Target, the flagellar basal-body rod protein FlgC from Alphaproteobacteria: MEAMEISRSGLDVEWQRLQVIAANIANMNTTRTADGGAYVAQRLVSGPVEGFQALVQPNASQKGDAPDNGVMVYQIAASNSGTRQVYDPNHPHANDGGYITVPAISQAEEMSLMIKTQRSYEANLVALSAAQQMYSAALQVGRQS

Starting design, an 89-residue minibinder: DEEELAKLIKFLVKVFIRIIEPMAKHLVDDKERFERLADEMLKILEKLYDSYPGESEEVAEILKEGIKIIEEEKEKFDELAEEEEEEEQ

Computed backbone of the complex, before any changes:
Amino acid sequence: MEAMEISRSGLDVEWQRLQVIAANIANMNTTRTADGGAYVAQRLVSGPVEGFQALVQPNASQKGDAPDNGVMVYQIAASNSGTRQVYDPNHPHANDGGYITVPAISQAEEMSLMIKTQRSYEANLVALSAAQQMYSAALQVGRQS
Amino acid sequence: DEEELAKLIKFLVKVFIRIIEPMAKHLVDDKERFERLADEMLKILEKLYDSYPGESEEVAEILKEGIKIIEEEKEKFDELAEEEEEEEQ
């Protein structure tokens, strides 16, 4: 049960990471959002539940051998890539210098992140399946006299 | 460029197709969660279909195929969940 919950938390995190990557892809050409600026690529930041507790409890320290509580999403934050300027003086949204702001999203980086996320998701599926098999085997042993 | 964006979309569809069936099996006891996640996949693919700046028929067909497969898995999920309930009775 604990091992299954740990694996499920990993699936939830990686699923959310795929959603963030997909949003970046869908918005690669978005020069104007509801906030009035160009879309900025987003990144999911995640880690162990114990790591988040340490961030929100500055005077308390977690025991180094505390039970594994799986992983969680800490935040979804703007990437370091930001935006870039493109010279297009005829564009309706060009500034006084003739520049527009566009997303600075690397297609190669997004592809790499998708591959890594898929691999992590599949690893969590394998771990979940193994935990389910171990639980089922324990039930069978308990039923035998 | 448009070719690179098409590669990203094609790969994303491939990832969703690989994930949706194992996800259904592991969430057979939580229909609401499975349907929410499958619907999120559909919304993403539909947005990509609507917002794709190229006119490539190949990209459009890949997105349509991905949507069809996810919808088929939602239908199979209802059958799978009904079978699990009957076995428990």
């Amino acid at each position: 049960m604990e091992a299954m919950e740990i694996s499920r938390s990993g699936l939830d995190v990686e699923w959310q990471r795929l959603q963030v990557i997909a949003a970046n892809i869908a918005n690669m050409n978005t020069t104007r959002t509801a906030d009035g600026g160009a879309y900025v690529a987003q990144r999911l930041v995640s880690g162990p539940v114990e790591g988040f507790q340490a961030l929100v409890q500055p005077n308390a320290s977690q025991k180094g051998d505390a039970p594994d509580n799986g992983v969680m999403v800490y935040q979804i934050a703007a990437s370091n890539s930001g935006t870039r300027q493109v010279y297009d003086p005829n564009h309706p949204h060009a500034n006084d210098g003739g520049y527009i702001t566009v997303p600075a999203i690397s297609q190669a980086e997004e592809m790499s992140l998708m591959i890594k996320t898929q691999r992590s998701y599949e690893a969590n599926l394998v771990a979940l399946s193994a935990a389910q098999q171990m639980y089922s085997a324990a039930l069978q042993v308990g039923r035998q006299s | 460029d448009e070719e690179e964006l098409a590669k990203l979309i094609k790969f994303l569809v491939k990832v969703f197709i690989r994930i949706i069936e194992p996800m259904a099996k592991h969430l057979v006891d939580d229909k609401e969660r499975f349907e929410r996640l499958a619907d999120e996949m559909l919304k993403i693919l539909e947005k990509l279909y609507d917002s794709y700046p190229g006119e490539s028929e190949e990209v459009a067909e890949i997105l349509k195929e991905g949507i069809k497969i996810i919808e088929e898995e939602k239908e199979k999920f209802d059958e799978l969940a009904e079978e699990e309930e009957e076995e428990e009775q």

The site is mostly helical and draws on two stretches of FlgC, roughly residues 8–30 and 107–132. The binder's first helix lies along both, while its second helix meets target W15, Q19, A22 and A26. Nothing here is measured in the laboratory: all structures are computed, and each effect is called from the predicted interface. Mutations are always in the binder, and each step is compared with the parent, the best design up to that point.

Step 1. After E4K, R18Q and H26Y, the binder is predicted to lose affinity relative to the parent. Binder position 4 mostly withdraws from target Q107, and position 18 trades a salt bridge with target E122 for a hydrogen bond to Q118. The tyrosine keeps only target L128 of the histidine's partners, losing L125 and S129. Any of these changes could contribute.

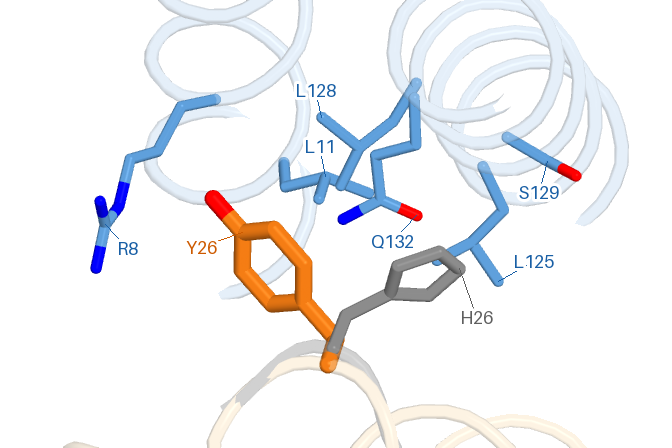
H26Y near target L125, L128 and S129, with the old side chain gray, the new one orange and target residues blue. Only one of the repeated predictions is pictured each time, with dashes for its possible hydrogen bonds; some don't hold up in repeat predictions, and the text doesn't count them.

Step 2. The model estimates that L8R, R18L and E40Q greatly diminish binding. The variant cannot be placed reliably, so only the parent's contacts offer clues. There, binder L8 sits among target I25, M28, Q107 and M111, a largely nonpolar setting that probably suits arginine poorly. However, the other mutations also alter residues that bond to target E122, W15 and Q19.

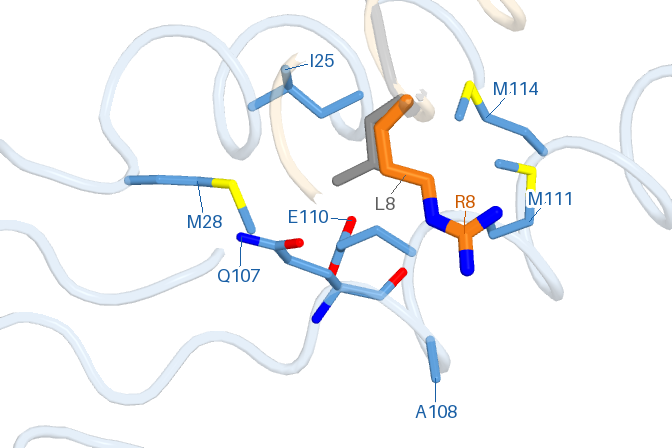
L8R laid onto the parent's pose, near target I25, M28, Q107 and M111.

Step 3. Set against the parent, the I9L, R33F and E40D variant is predicted to bind tighter. Binder L9 rests on target I25, which the isoleucine only grazed. Position 33 gives up its salt bridge with target D12, and D40 lies against target W15 in place of hydrogen bonding to W15 and Q19. Binder I44 shifts from target A22 to W15, M23 reaches target L125, and Y52 bonds to the backbone of target I25. Added packing may outweigh the lost polar bonds. All three mutations are carried forward.

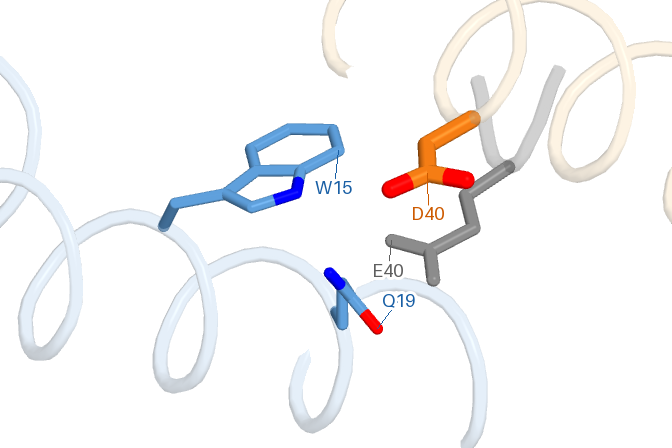
E40D beside target W15 and Q19.

Step 4. In the L5V, V15A and I19M variant, predicted recognition of the target is much poorer than in the parent. Binder position 5 is marginal either way. V15 fits against target L18 and Q118, whereas alanine just brushes Q118. M19 reaches both while keeping target Y121, but binder E4 and P22 lose their contacts. The methionine may compensate poorly for the missing valine, although neither mutation is tested separately.

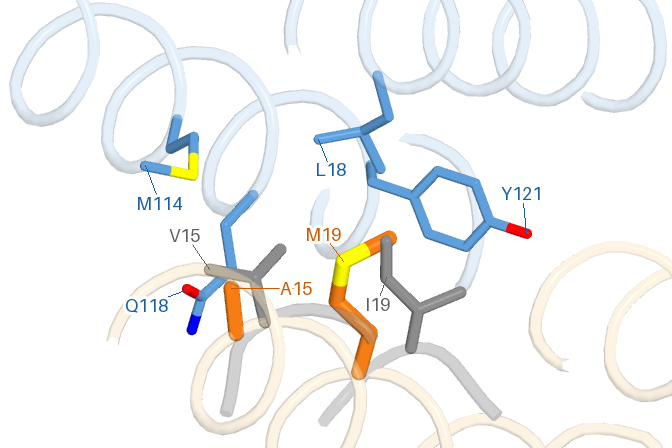
I19M and V15A among target L18, M114, Q118 and Y121.

Step 5. The complex bearing F16Y, D40G and S51G is likely looser than the parent's. Binder Y16 leaves target W15 for a hydrogen bond to Q19, while keeping L18. G40 also leaves W15 and bonds to Q19 through its backbone, and position 51 loses its faint contact with target A26. Reduced cover on the tryptophan could be responsible, as could two glycines, which tend to destabilize a helix.

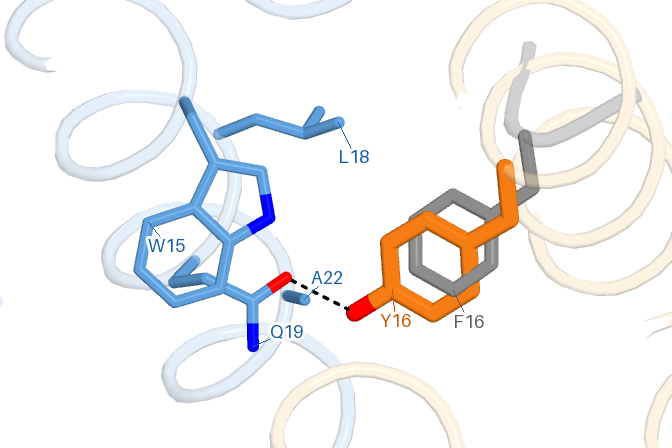
F16Y near target W15, L18, Q19 and A22.

Step 6. The K7Q, L42I and S51R variant may well bind more tightly than the parent, according to the prediction. Binder Q7 hydrogen bonds to target Q107, which the lysine scarcely met, while position 42 stays off the interface. R51 reaches much farther than serine, lying against target A26 and bonding to its backbone and to T30. Binder L5 also settles on target M28. The arginine is a plausible contributor, but it is not isolated. All three mutations are kept.

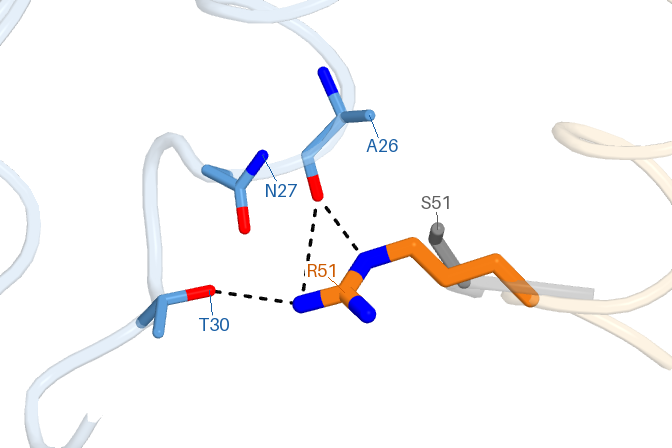
S51R beside target A26, N27 and T30.

Step 7. After H26E, the binder shows predicted parity in affinity with the parent, which is retained. The histidine touches target L125 and hydrogen bonds to S129, whereas glutamate only skims S129. These contacts appear dispensable.

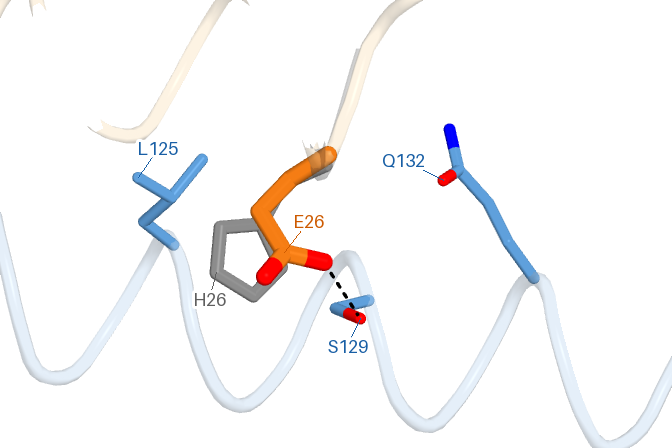
H26E near target L125, S129 and Q132.

Step 8. The model estimates that F16D, L37S and L48F sharply reduce binding. No dependable pose emerges. In the parent, binder F16 and L37 both cover target W15, with F16 also on L18, and binder L48 meets target A26. Small polar residues probably cannot replace that cover on the indole ring, and phenylalanine at 48 may add crowding.

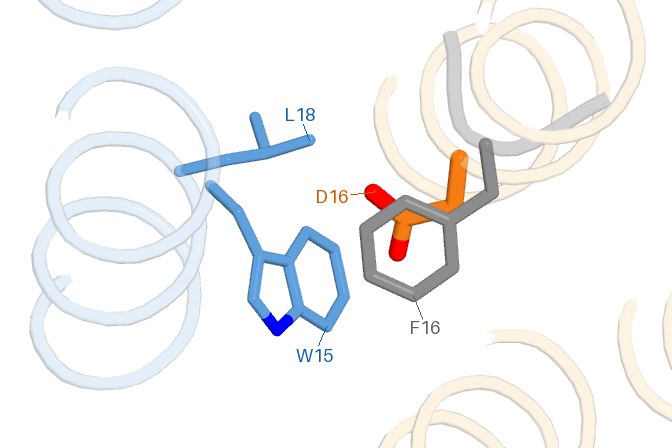
F16D laid onto the parent's pose, beside target W15 and L18.

Step 9. The R18Y, M23I and L27I variant and the parent are predicted to bind about the same, so the parent stays. The isoleucines preserve the earlier contacts, position 23 with target Y121 and L125 and position 27 with target L125 and L128. Binder Y18 keeps target Q118 but cannot form the salt bridge with E122, suggesting that this charge pair is not essential.

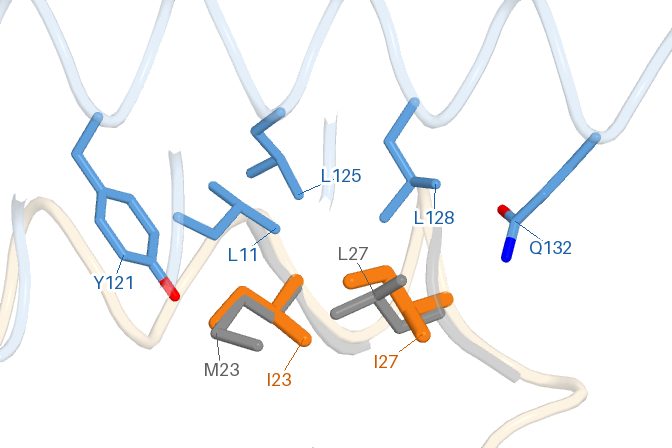
L27I and M23I near target Y121, L125 and L128.

Step 10. In the L27M, F33R and D40E variant, computed recognition of the target is about equal to the parent's, and the mutations are not adopted. Binder M27 keeps target L125 and L128, and E40 adds a hydrogen bond to target W15. F33, which in this parent lies on target R8 and L11, gives way to an arginine that pairs with target D12 but approaches the like charge of R8. These effects may cancel. Two mutations of step 3 are reversed here without evident cost, which hints that I9L mattered there.

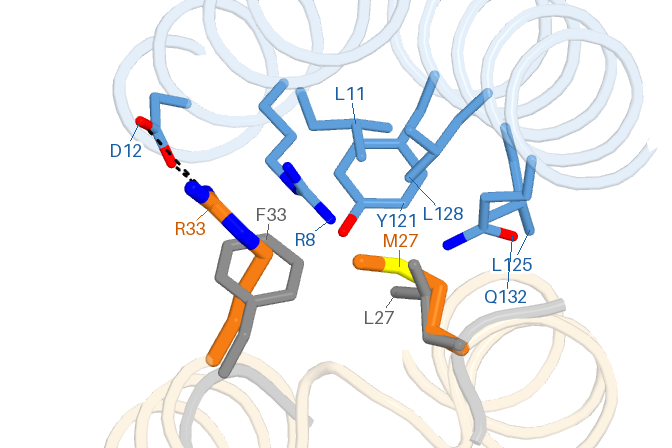
F33R and L27M with target R8, L11, D12, L125 and L128.

Step 11. The complex bearing F16E, L48M and Q89L is likely far looser than the parent's. Glutamate hardly reaches target W15 and loses L18, both of which binder F16 covers. Position 48 moves from target A26 to A22 and I25, just as binder L12 loses those two partners. Position 89 stays clear of the target. A charge in place of the aromatic ring is a probable cause, though displacement of L12 may also count.

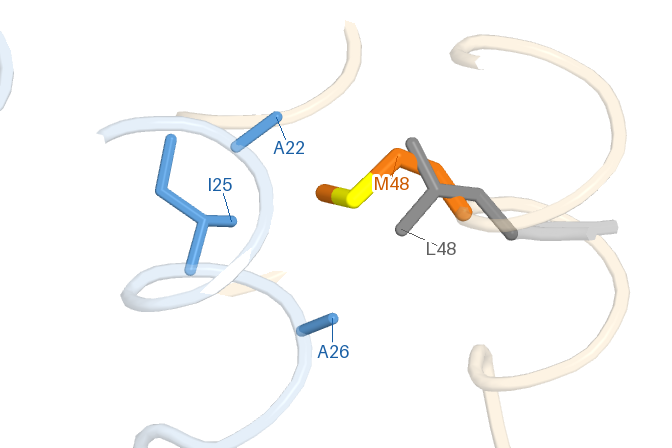
L48M near target A22, I25 and A26.

Step 12. Taken alone, F16Y may well bind as tightly as the parent in the model, and the parent remains. The tyrosine stays on target W15, although binder residues 16 and 12 both lose target L18. Either aromatic ring seems adequate, which points toward the glycines, or the combination, in step 5.

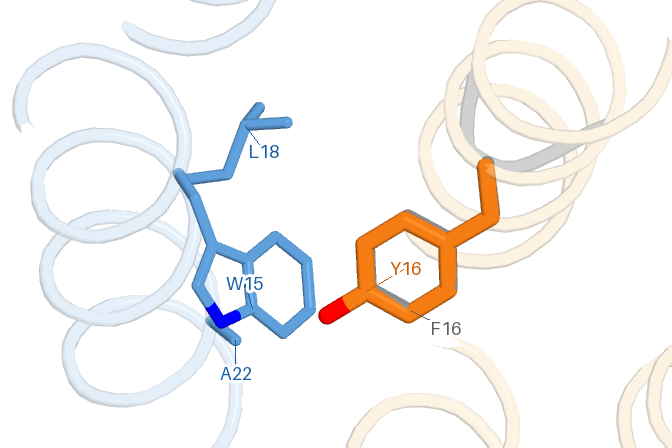
F16Y with target W15, L18 and A22.

Step 13. After R18Q, I19T and F33H, the binder shows a large predicted loss in affinity relative to the parent. Binder Q18 hydrogen bonds to target Q118 and gives up E122, T19 stays on target Y121 and adds a backbone hydrogen bond, and H33 exchanges target R8 and L11 for a bond to D12. Binder L12, H26 and D30 lose interactions with target L18, S129 and R8, respectively. Positions 18 and 33 tolerate other changes, so suspicion falls on the smaller, polar threonine, without proof.

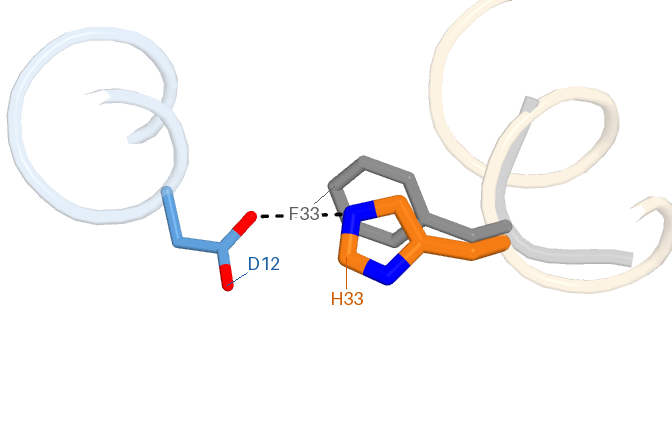
F33H beside target D12, with the parent laid onto the variant's pose.

Step 14. The model estimates that Q7E leaves binding essentially unchanged, and Q7 is retained. The hydrogen bond to target Q107 fades to a glancing contact. That bond therefore seems to add little, strengthening the case for S51R in step 6.

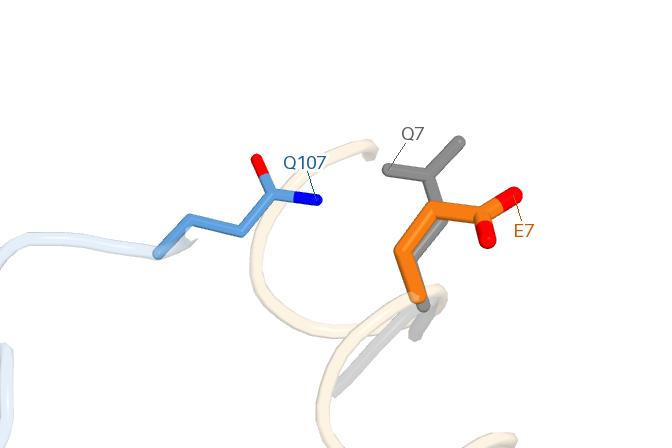
Q7E beside target Q107.

Step 15. Against the parent, the L12S, H26S and L27F variant is predicted to bind far more weakly. Its placement is too uncertain to read contacts from. In the parent, binder L12 joins target L18, A22, I25 and M114, spanning both stretches of the site, and serine would probably leave a cavity there. Positions 26 and 27, beside target L125, accept other substitutions, but these particular ones could still contribute.

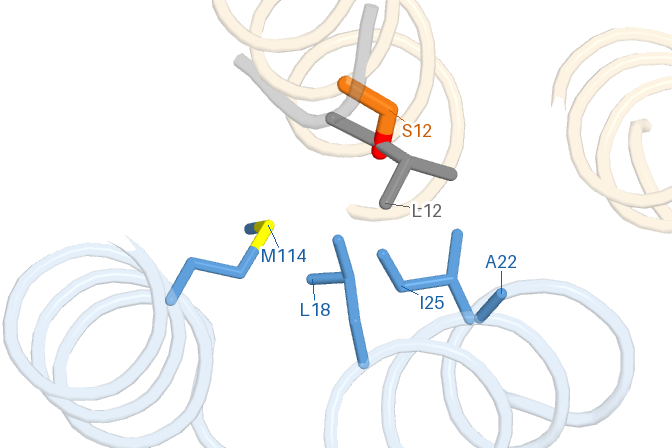
L12S laid onto the parent's pose, among target L18, A22, I25 and M114.

Step 16. In the M23A variant, predicted recognition of the target is improved over the parent. Alanine keeps target L125 and releases Y121. Binder L8 gains target M111, I19 gains Q118 and H26 gains V126, while R18 loses its salt bridge with target E122 and L27 loses L128. Since isoleucine was accepted in step 9, bulk here seems tolerable, but a small side chain may let the helix seat better. M23A is carried forward.

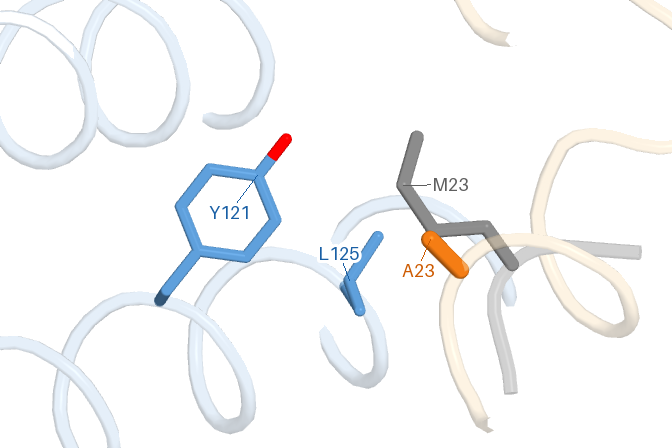
M23A near target Y121 and L125.

Step 17. The complex bearing F16N, A23S and L27I is likely much looser than the parent's. No trustworthy pose is obtained. In the parent, binder A23 and L27 meet target L125, and F16 covers target W15 and L18. L27I was tolerated in step 9, leaving the two polar substitutions as likelier causes. Asparagine fits the pattern of aspartate and glutamate at position 16, though serine may also suit L125 poorly.

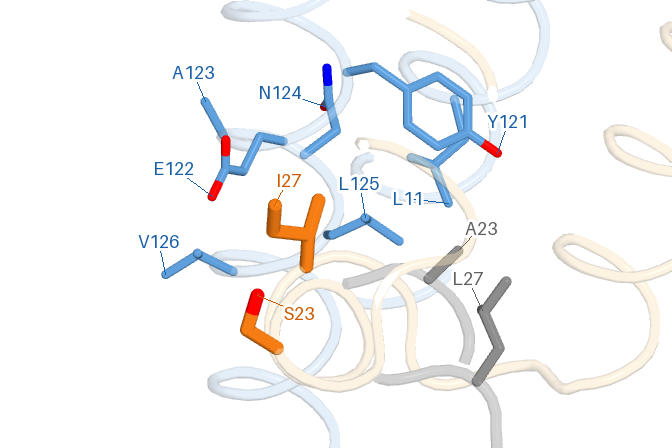
L27I and A23S laid onto the parent's pose, near target Y121, L125 and V126.

Step 18. The P22R, H26E and K43E variant may well bind as tightly as the parent, by prediction, and is not adopted. Binder R22 keeps target L125 and adds a salt bridge with E122. E26 reproduces the histidine's contacts with target L125, V126 and S129, including the hydrogen bond, and position 43 remains off the interface. The extra charge pair brings no evident net benefit.

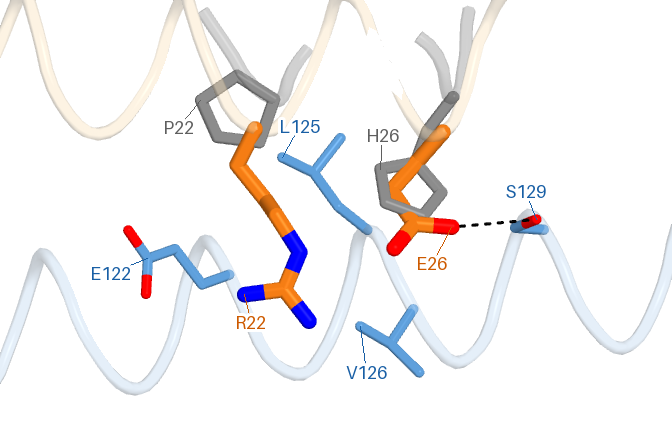
H26E and P22R with target E122, L125, V126 and S129.

The best design overall comes from step 16 and carries K7Q, I9L, M23A, R33F, E40D, L42I and S51R. It is predicted to bind far better than the starting design, with a confidently modelled interface.

Final design: DEEELAQLLKFLVKVFIRIIEPAAKHLVDDKEFFERLADDMIKILEKLYDRYPGESEEVAEILKEGIKIIEEEKEKFDELAEEEEEEEQ

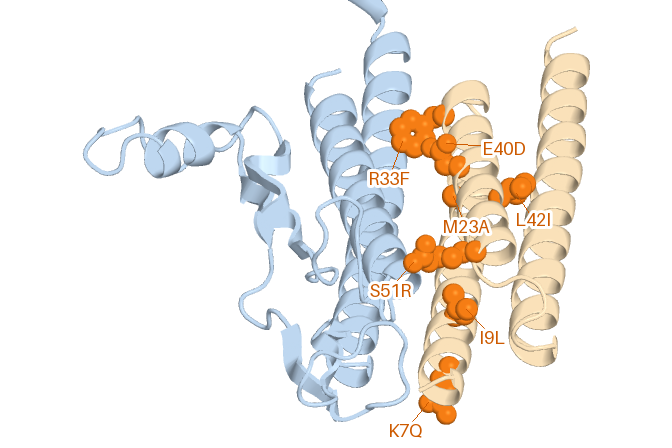
The whole final complex, with the target pale blue, the binder pale orange and side chains that differ from the start as orange spheres.

The predictions favor a continuous nonpolar face on the binder's first helix. Binder L8, L9, F11, L12, V15 and I19 cover target L18, A22, I25, M28, M111, M114, I115 and Y121. Position 16 appears to want an aromatic ring on target W15, supported by binder L37, M41 and I44. Alanine is preferred to methionine at position 23, facing target L125, and is the only improvement isolated by a single mutation. Arginine at 51 is favored, with less certainty, for its reach to target A26, N27 and T30.

Binder positions 7, 18, 22, 26, 27, 33 and 40 accept some variation, and salt bridges to target D12 or E122 show no clear predicted benefit. The changes to avoid are charged or small polar residues at 8, 12, 16, 19 and 37, a smaller side chain at 15, and glycines in the second helix. Each of these warnings is inferred from variants with several mutations, and the evidence is most consistent at position 16.